The starting design is a 73-residue minibinder that lays two helices and a C-terminal tail against a globin domain-containing protein from Vibrionales. Every structure and binding outcome here is computed, not measured.

Target sequence: MKPNELFYESFERCRIDQEFLESFLADFCEHNPRFSERFEKIGLEQQTKMLKASIILIHNSAGLSSVRNSVKKLGKRHKDLGMDISEQELNEWFNSLLNTVKKYDPHYNEQVEQAWAETLDAGLKIMKQECVVPHPVNQ

Starting binder: NKRLELILLVLQIKIDDAKVPEAKAKLEYAYSQVKYVYDNIDLISPRDTKRTMESALIVAIDYHAKYFVPSII

Computed backbone of the complex, before any changes:
């Protein structure tokens, strides 16, 4: 499985440590300032830990169908909390993640970028569907 | 094996974060089940490995959703 292997190798090279996560959060907040105040209340250490967990949890949707149902519940939870997360803001979350991977992965290239995108696609699609739109007939 | 390693990692993150004893216990149980599979991978079928991973991830995601302070994800 070439893309999945590229993802895990890149994930390991990035270390996804405090420096990576702070850079990711800073990039996202620069482009999405309404989240800066929210994250300030939480605290940087707590938010970076949750960010790392989010990356790990979302990528598992690609191969584990029961996990997809839980990601659905997570998206519904965001909506129920009134977070008002747009599809564009989820896209910007992923773009900030890629910007950070590019910065910290010394082997970053188009194939690595594609591996991150393909690996996270299933989970991000679920989040976009649950955060933005009412459930369609197949709900 | 890399997926199992990341599941153990995310469960550890949640265990370290947990302040509610019942929630912490659920996470620790899930961690122990995944650890058992990881340490005994040659003895456990791919189907049982998948089931254990899914059960543990459900616990981790449900914890994340319940105790997540509002953010993007």

The binder's first helix runs across the target's Tyr8, Phe11 and Ile56, and its third covers the target's Leu57, Leu64, Val67 and Leu74. The tail reaches into a hydrophobic pocket lined by the target's Phe28, Phe35, Ile58 and Trp93. Each variant is compared with the template, meaning the best design so far.

The first variant has serine in place of the binder's Phe68, a tail residue resting on the target's Met50. The predicted outcome is no real change in binding. Serine gives up that contact while its backbone hydrogen-bonds to the target's Arg77, so the phenyl ring probably contributes little. The template stays.

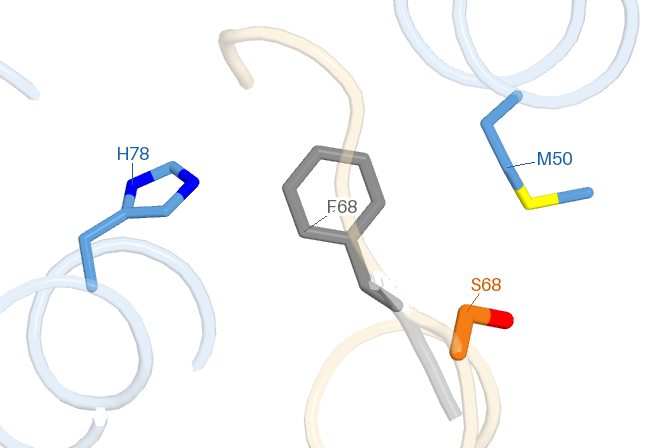
Serine in place of binder Phe68 near target Met50 and His78, with the old side chain gray, the new one orange and target residues blue. Here and below, any dashes link polar atoms that lie close in one sampled model; the text goes by what most predictions agree on, which may be fewer bonds.

Next is leucine in place of the binder's Ala65, which touches the target's Leu74 and makes a backbone hydrogen bond to its Arg77. Following this substitution, the modelled complex is about equally stable. Leucine adds packing on the target's Lys73 and Arg77, so there is room for a larger residue, but filling it is apparently not enough. Alanine stays.

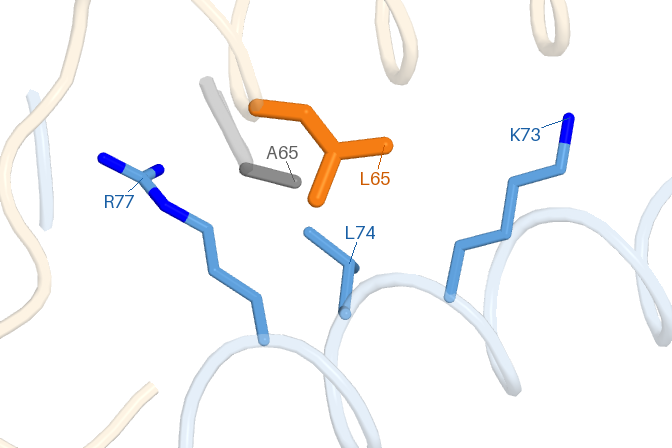
Leucine in place of binder Ala65, with target Lys73, Leu74 and Arg77.

Another variant puts glutamine in place of the binder's Ile61, which sits against the target's Leu57 and Ser70. Predicted binding deteriorates versus the template. Glutamine reaches the same two residues, so the likely cost is chemical: a polar amide gives up water to lie on a largely hydrophobic patch. It is dropped.

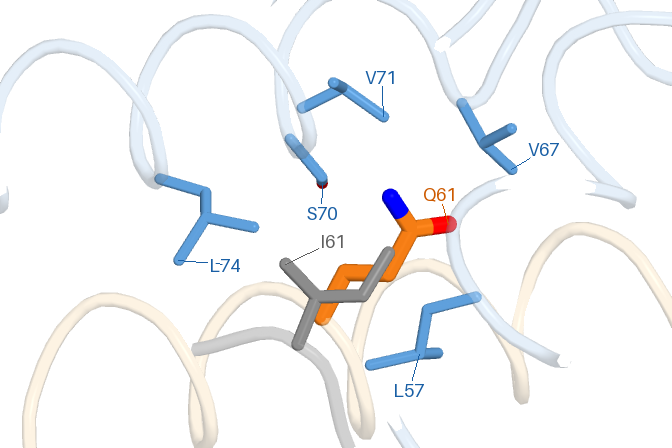
Glutamine in place of binder Ile61, with target Leu57, Val67, Ser70, Val71 and Leu74.

Then comes glutamate in place of the binder's Phe68, the ring on the target's Met50. Judged against the template, the predicted hold is neither firmer nor looser. Glutamate still lies against that methionine, presumably through its methylene groups, and the position evidently tolerates a charge. The template is unchanged.

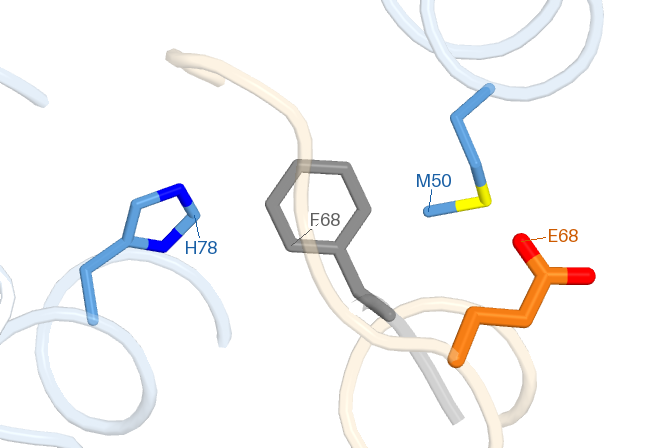
Glutamate in place of binder Phe68, with target Met50 and His78.

With tryptophan in place of the binder's Phe68, the same Met50 contact is at stake. This variant is predicted to outperform the template. The indole keeps the target's Met50 and extends onto its Lys49 and Ala53, while the binder's Asp17 gains a salt bridge to that lysine. The broader ring plausibly covers surface that phenylalanine, serine and glutamate all miss. This becomes the template.

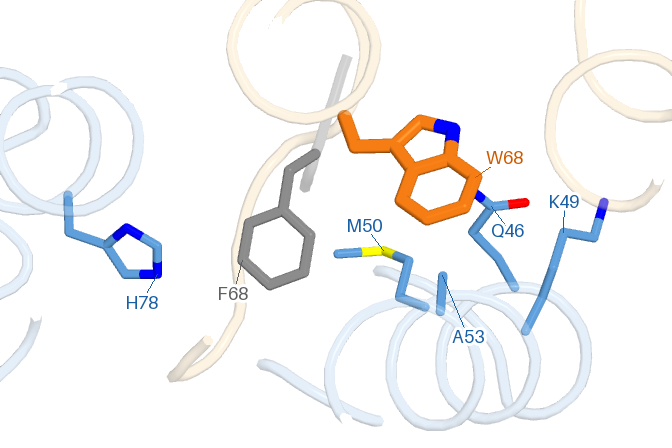
Tryptophan in place of binder Phe68, with target Gln46, Lys49, Met50, Ala53 and His78.

The next substitution is arginine in place of the binder's Ala65, beside the target's Leu74 and Arg77. The computed outcome is a gain in binding. Arginine packs on the target's Lys73, Leu74 and Arg77, although the backbone hydrogen bond and the new Asp17 salt bridge on the binder both go. Leucine touches the same three residues without benefit, so these contacts don't explain the gain. Arg65 joins Trp68 in the template.

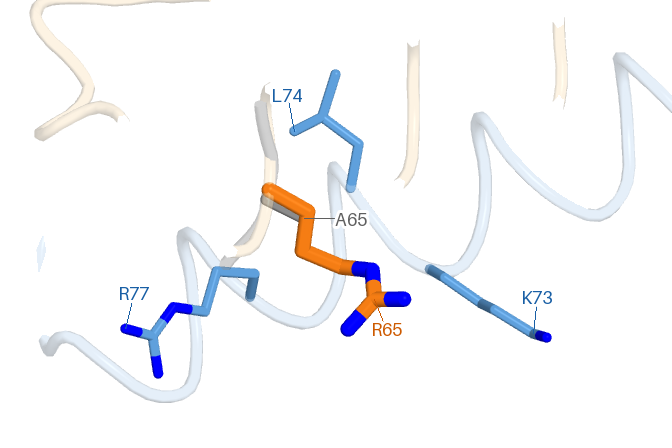
Arginine in place of binder Ala65, with target Lys73, Leu74 and Arg77.

Two binder substitutions now come together: leucine in place of Ile61, which touches the target's Leu57 and Ser70, and glutamate in place of Pro70, which by now lies on the target's His78, Leu81 and Met83. With both, the modelled complex is more stable. Leucine additionally reaches the target's Val71. Glutamate shifts to the target's Ile42, and the binder's Val69 takes over the Leu81 contact. A snugger hydrophobic fit or a freer tail could be responsible, and neither is tested alone. Both are carried forward.

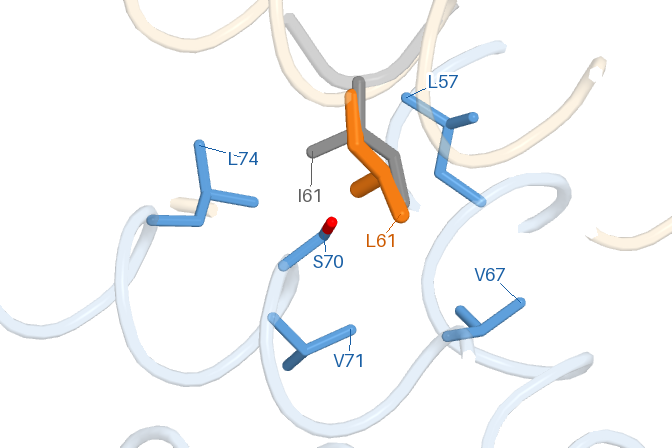
Leucine in place of binder Ile61, with target Leu57, Val67, Ser70, Val71 and Leu74.

Another pair is serine in place of the binder's Glu54 and alanine in place of its Leu57. The glutamate lies along the target's Leu64, Ser66 and Val67, hydrogen-bonding to the serine, and the leucine meets the target's Asn60 and Val67. Predicted binding deteriorates sharply, and no reliable bound arrangement emerges. Shrinking both side chains probably strips support from the third helix, though this variant cannot apportion the blame. Neither is kept.

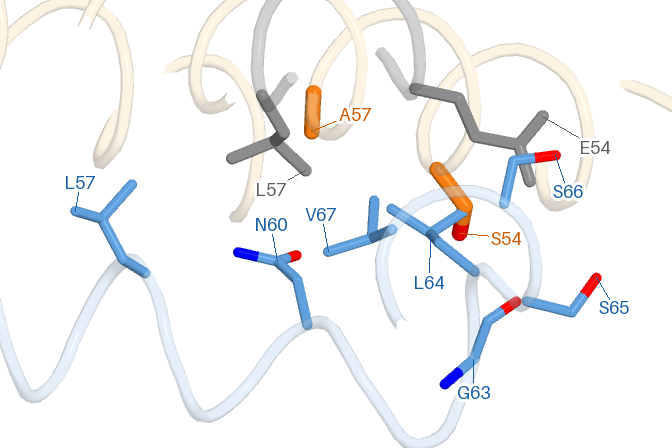
Serine in place of binder Glu54 and alanine in place of binder Leu57, laid onto the template's pose beside target Asn60, Leu64, Ser66 and Val67.

On the binder's first helix, glutamate goes in place of both Arg3, which hydrogen-bonds to the target's Asn60, and Leu6, which packs on the target's Tyr8, Phe11 and Ile56. The computed hold is about as firm as the template's. Glu3 only grazes the target, but Glu6 keeps the Phe11 contact and hydrogen-bonds to the target's His59 and Asn60. Those bonds may offset the lost packing. The template stays.

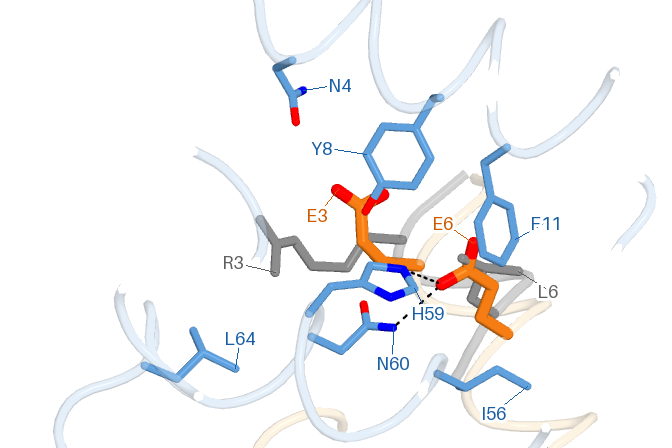
Glutamate in place of binder Arg3 and Leu6, with target Tyr8, Phe11, Ile56, His59 and Asn60.

In the tail, leucine goes in place of the binder's Ser71, which now hydrogen-bonds to the target's Ser54 and, through its backbone, to the target's Arg77. The variant is predicted to underperform the template badly. Leucine packs on the target's Phe39 and Met50 but makes neither bond. A small polar residue seems to position the tail in a way that extra hydrophobic bulk cannot, and serine remains.

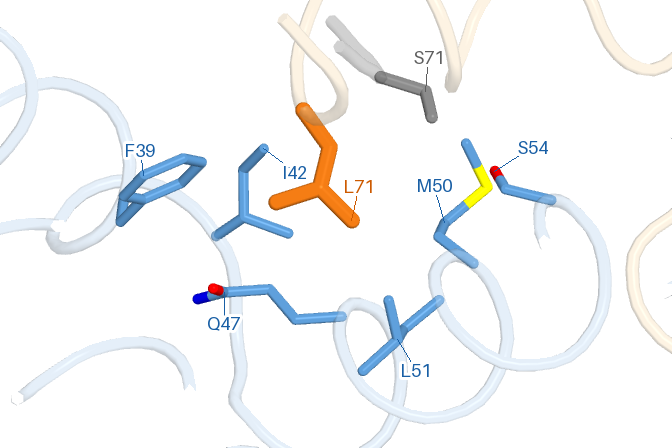
Leucine in place of binder Ser71, with target Phe39, Ile42, Met50 and Ser54.

Next is methionine in place of the binder's His64, which rests on the target's Leu57 and Leu74. The predicted outcome is a large loss of binding. Methionine keeps the target's Leu74 but trades its Leu57 for Ser54, and contacts slip on both binder helices. The flat, rigid imidazole may brace this spot better than a flexible chain. Histidine stays.

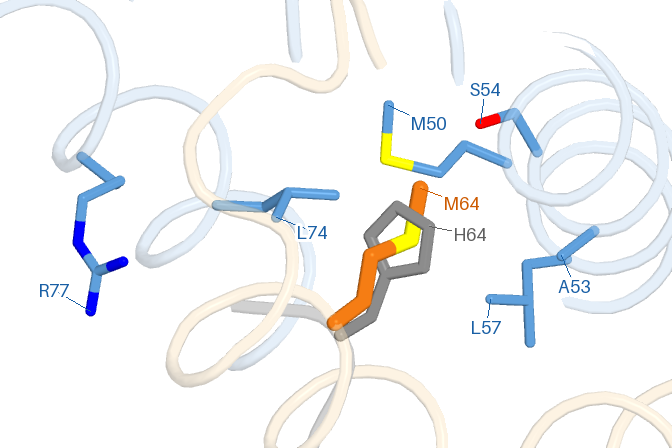
Methionine in place of binder His64, with target Met50, Ser54, Leu57 and Leu74.

The following variant has glutamate in place of the binder's Asp17, which just brushes the target's Gln46, and alanine in place of the binder's Glu54, the partner of the target's Leu64, Ser66 and Val67. The modelled complex is about equally stable. Glu17 forms a salt bridge with the target's Lys49, while Ala54 makes only glancing contact. Either the changes cancel or both matter little, which casts suspicion on the binder's Leu57 in the earlier serine and alanine pair. Neither is adopted.

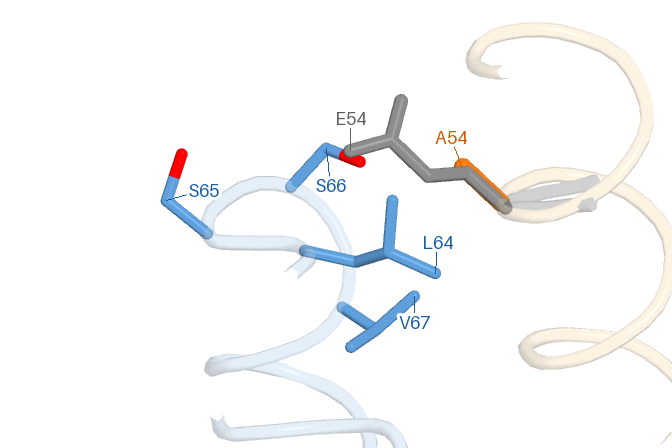
Alanine in place of binder Glu54, with target Leu64, Ser65, Ser66 and Val67.

Then isoleucine goes in place of the binder's Ala60, which is in only marginal contact with the target's Leu57. Computed binding deteriorates versus the template. Isoleucine does pack on that leucine, but the binder's Leu6 loses the target's Ile56 and its Met53 loses the target's Leu64. The added bulk likely nudges the helices out of their seat, and alanine is retained.

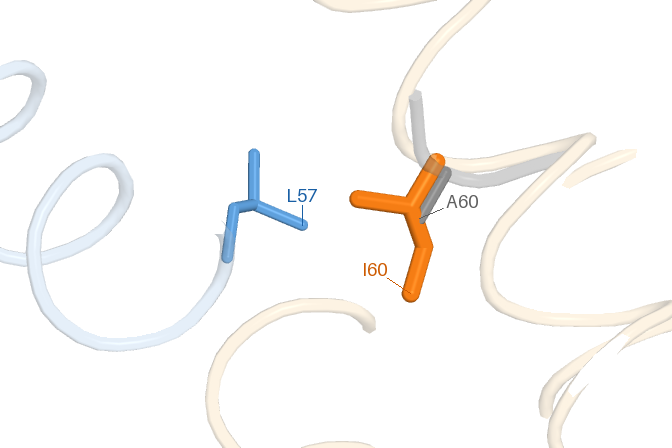
Isoleucine in place of binder Ala60, with target Leu57.

Near the N-terminus, arginine goes in place of the binder's Lys2, which lies on the target's Tyr8 and forms a salt bridge with its Glu12. Judged against the template, the predicted hold is much looser. Arginine keeps the tyrosine but pairs with the target's Glu5 instead, and several distant contacts shift. Changing partners may reposition the binder, though the contacts hardly account for so large a drop. Lysine stays.

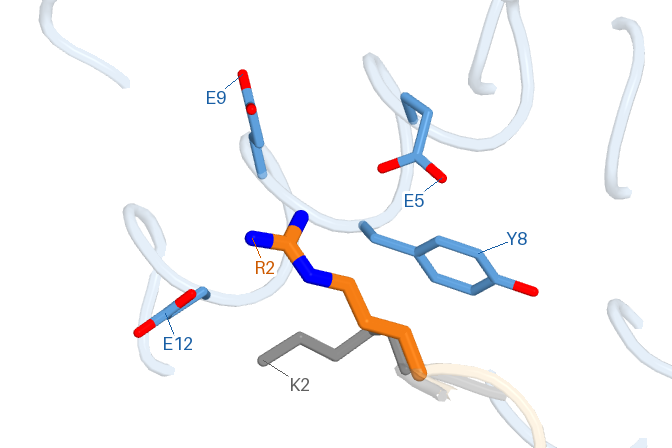
Arginine in place of binder Lys2, with target Glu5, Tyr8, Glu9 and Glu12.

Another variant has asparagine in place of the binder's Ile72, which nestles among the target's Phe28, Phe35, Phe39 and Trp93 and makes a backbone hydrogen bond to its His78. It is predicted to fall far short of the template. Asparagine leaves the pocket and only skims the target's Ile42 and Met50. An amide is presumably a poor match for this aromatic lining, and it is discarded.

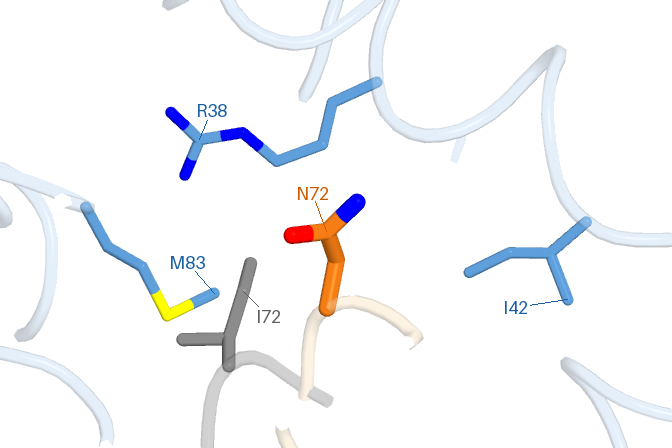
Asparagine in place of binder Ile72, with the old binder laid onto the new pose near target Arg38, Ile42 and Met83.

Next come histidine in place of the binder's Lys2, the partner of the target's Tyr8 and Glu12, and tyrosine in place of the binder's Ile72, in the aromatic pocket. The predicted outcome is a loss of binding. Histidine keeps the Tyr8 contact without the salt bridge, and the new tyrosine finds no consistent contact, perhaps being too large for the pocket. Either could contribute, and neither is kept.

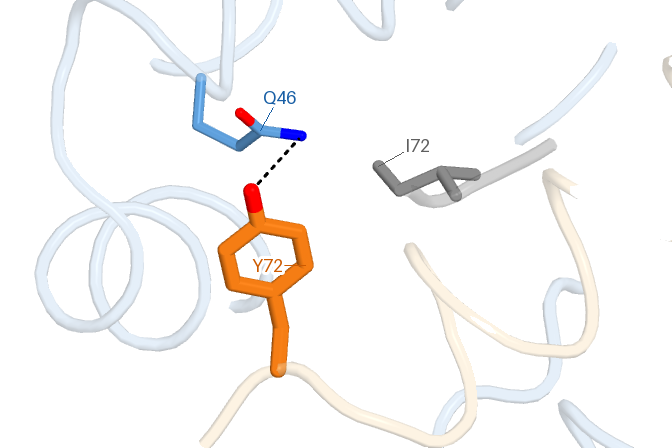
Tyrosine in place of binder Ile72, with the old binder laid onto the new pose near target Gln46.

A further pair is asparagine in place of the binder's Leu6, on the target's Tyr8, Phe11 and Ile56, and leucine in place of the binder's Ile73, which packs on the target's Ser54, Ile58, Trp93 and Met127 and hydrogen-bonds through its backbone to Arg77. Following these substitutions, the modelled complex is far less stable. Asn6 touches the target's Phe11 and His59 without the hydrogen bonds glutamate makes there. Leu73 stays in the pocket but swaps the target's Ile58 for Leu90, and its backbone bond moves to the target's Ser54. Uncompensated loss of packing or an altered tail fit could each explain this. The template stands.

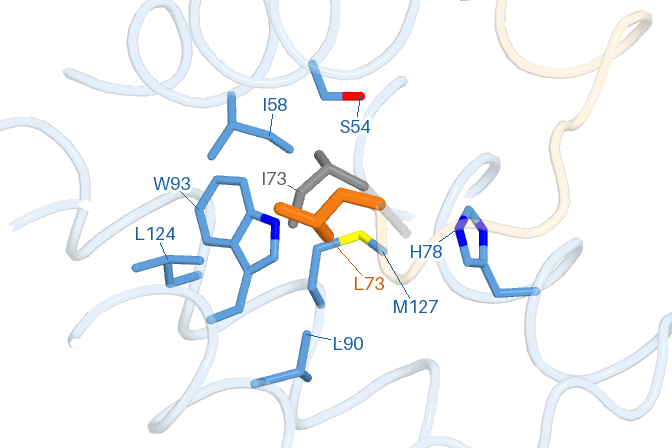
Leucine in place of binder Ile73, with target Ser54, Ile58, Leu90, Trp93 and Met127.

Isoleucine in place of the binder's Leu57 changes the side chain lying on the target's Asn60 and Val67. Predicted binding deteriorates steeply versus the template. Both contacts survive, but the binder's Leu61 loses the target's Val71 and its Trp68 loses the target's Met50. Branching next to the backbone may disturb how the helix sits. Together with the alanine-containing pair, this suggests a need for leucine's particular shape, and leucine stays.

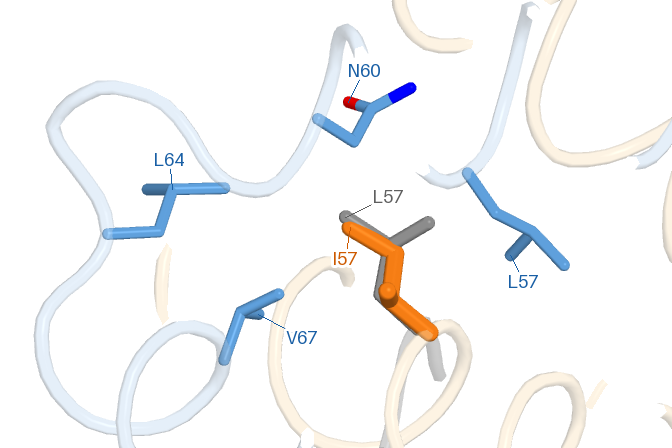
Isoleucine in place of binder Leu57, with target Leu57, Asn60, Leu64 and Val67.

The best design overall carries Leu61, Arg65, Trp68 and Glu70. It is predicted to bind far better than the starting design, with a confidently modelled interface.

Final binder: NKRLELILLVLQIKIDDAKVPEAKAKLEYAYSQVKYVYDNIDLISPRDTKRTMESALIVALDYHRKYWVESII

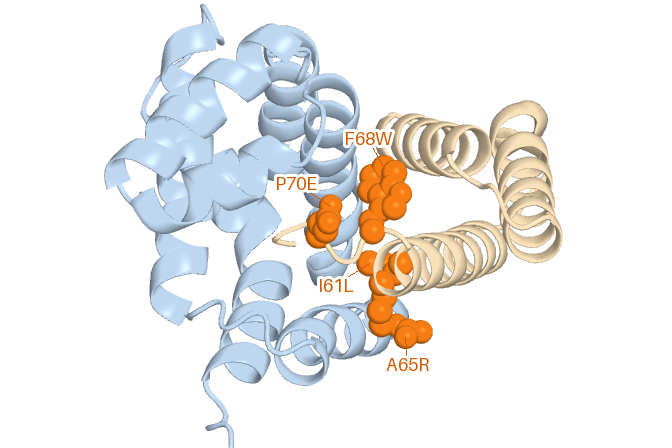
The final complex, with the target pale blue, the binder pale orange and the side chains that differ from the start as orange spheres.

For this target, the predictions favor a tail that fills the hydrophobic pocket with the binder's Ile72 and Ile73, preceded by a small, hydrogen-bonding Ser71. The evidence for Ile73 comes only from a paired substitution. Binder position 68 tolerates polar residues but does best with tryptophan spanning the target's Lys49, Met50 and Ala53. On the third helix, the predictions favor leucine at 57, a small residue at 60, a nonpolar one at 61, histidine at 64 and arginine at 65, with Leu61 and the tail's Glu70 supported only as a pair. On the first helix they favor Lys2, paired with the target's Glu12, while binder positions 3, 6 and 17, like 54, accept some paired changes.

The things to avoid, by the same predictions, are amides at binder positions 61 and 72, extra bulk at 60 and 71, and methionine at 64. Even conservative swaps, such as arginine at 2 or isoleucine at 57, can be costly, and an added contact alone is no guarantee of better predicted binding.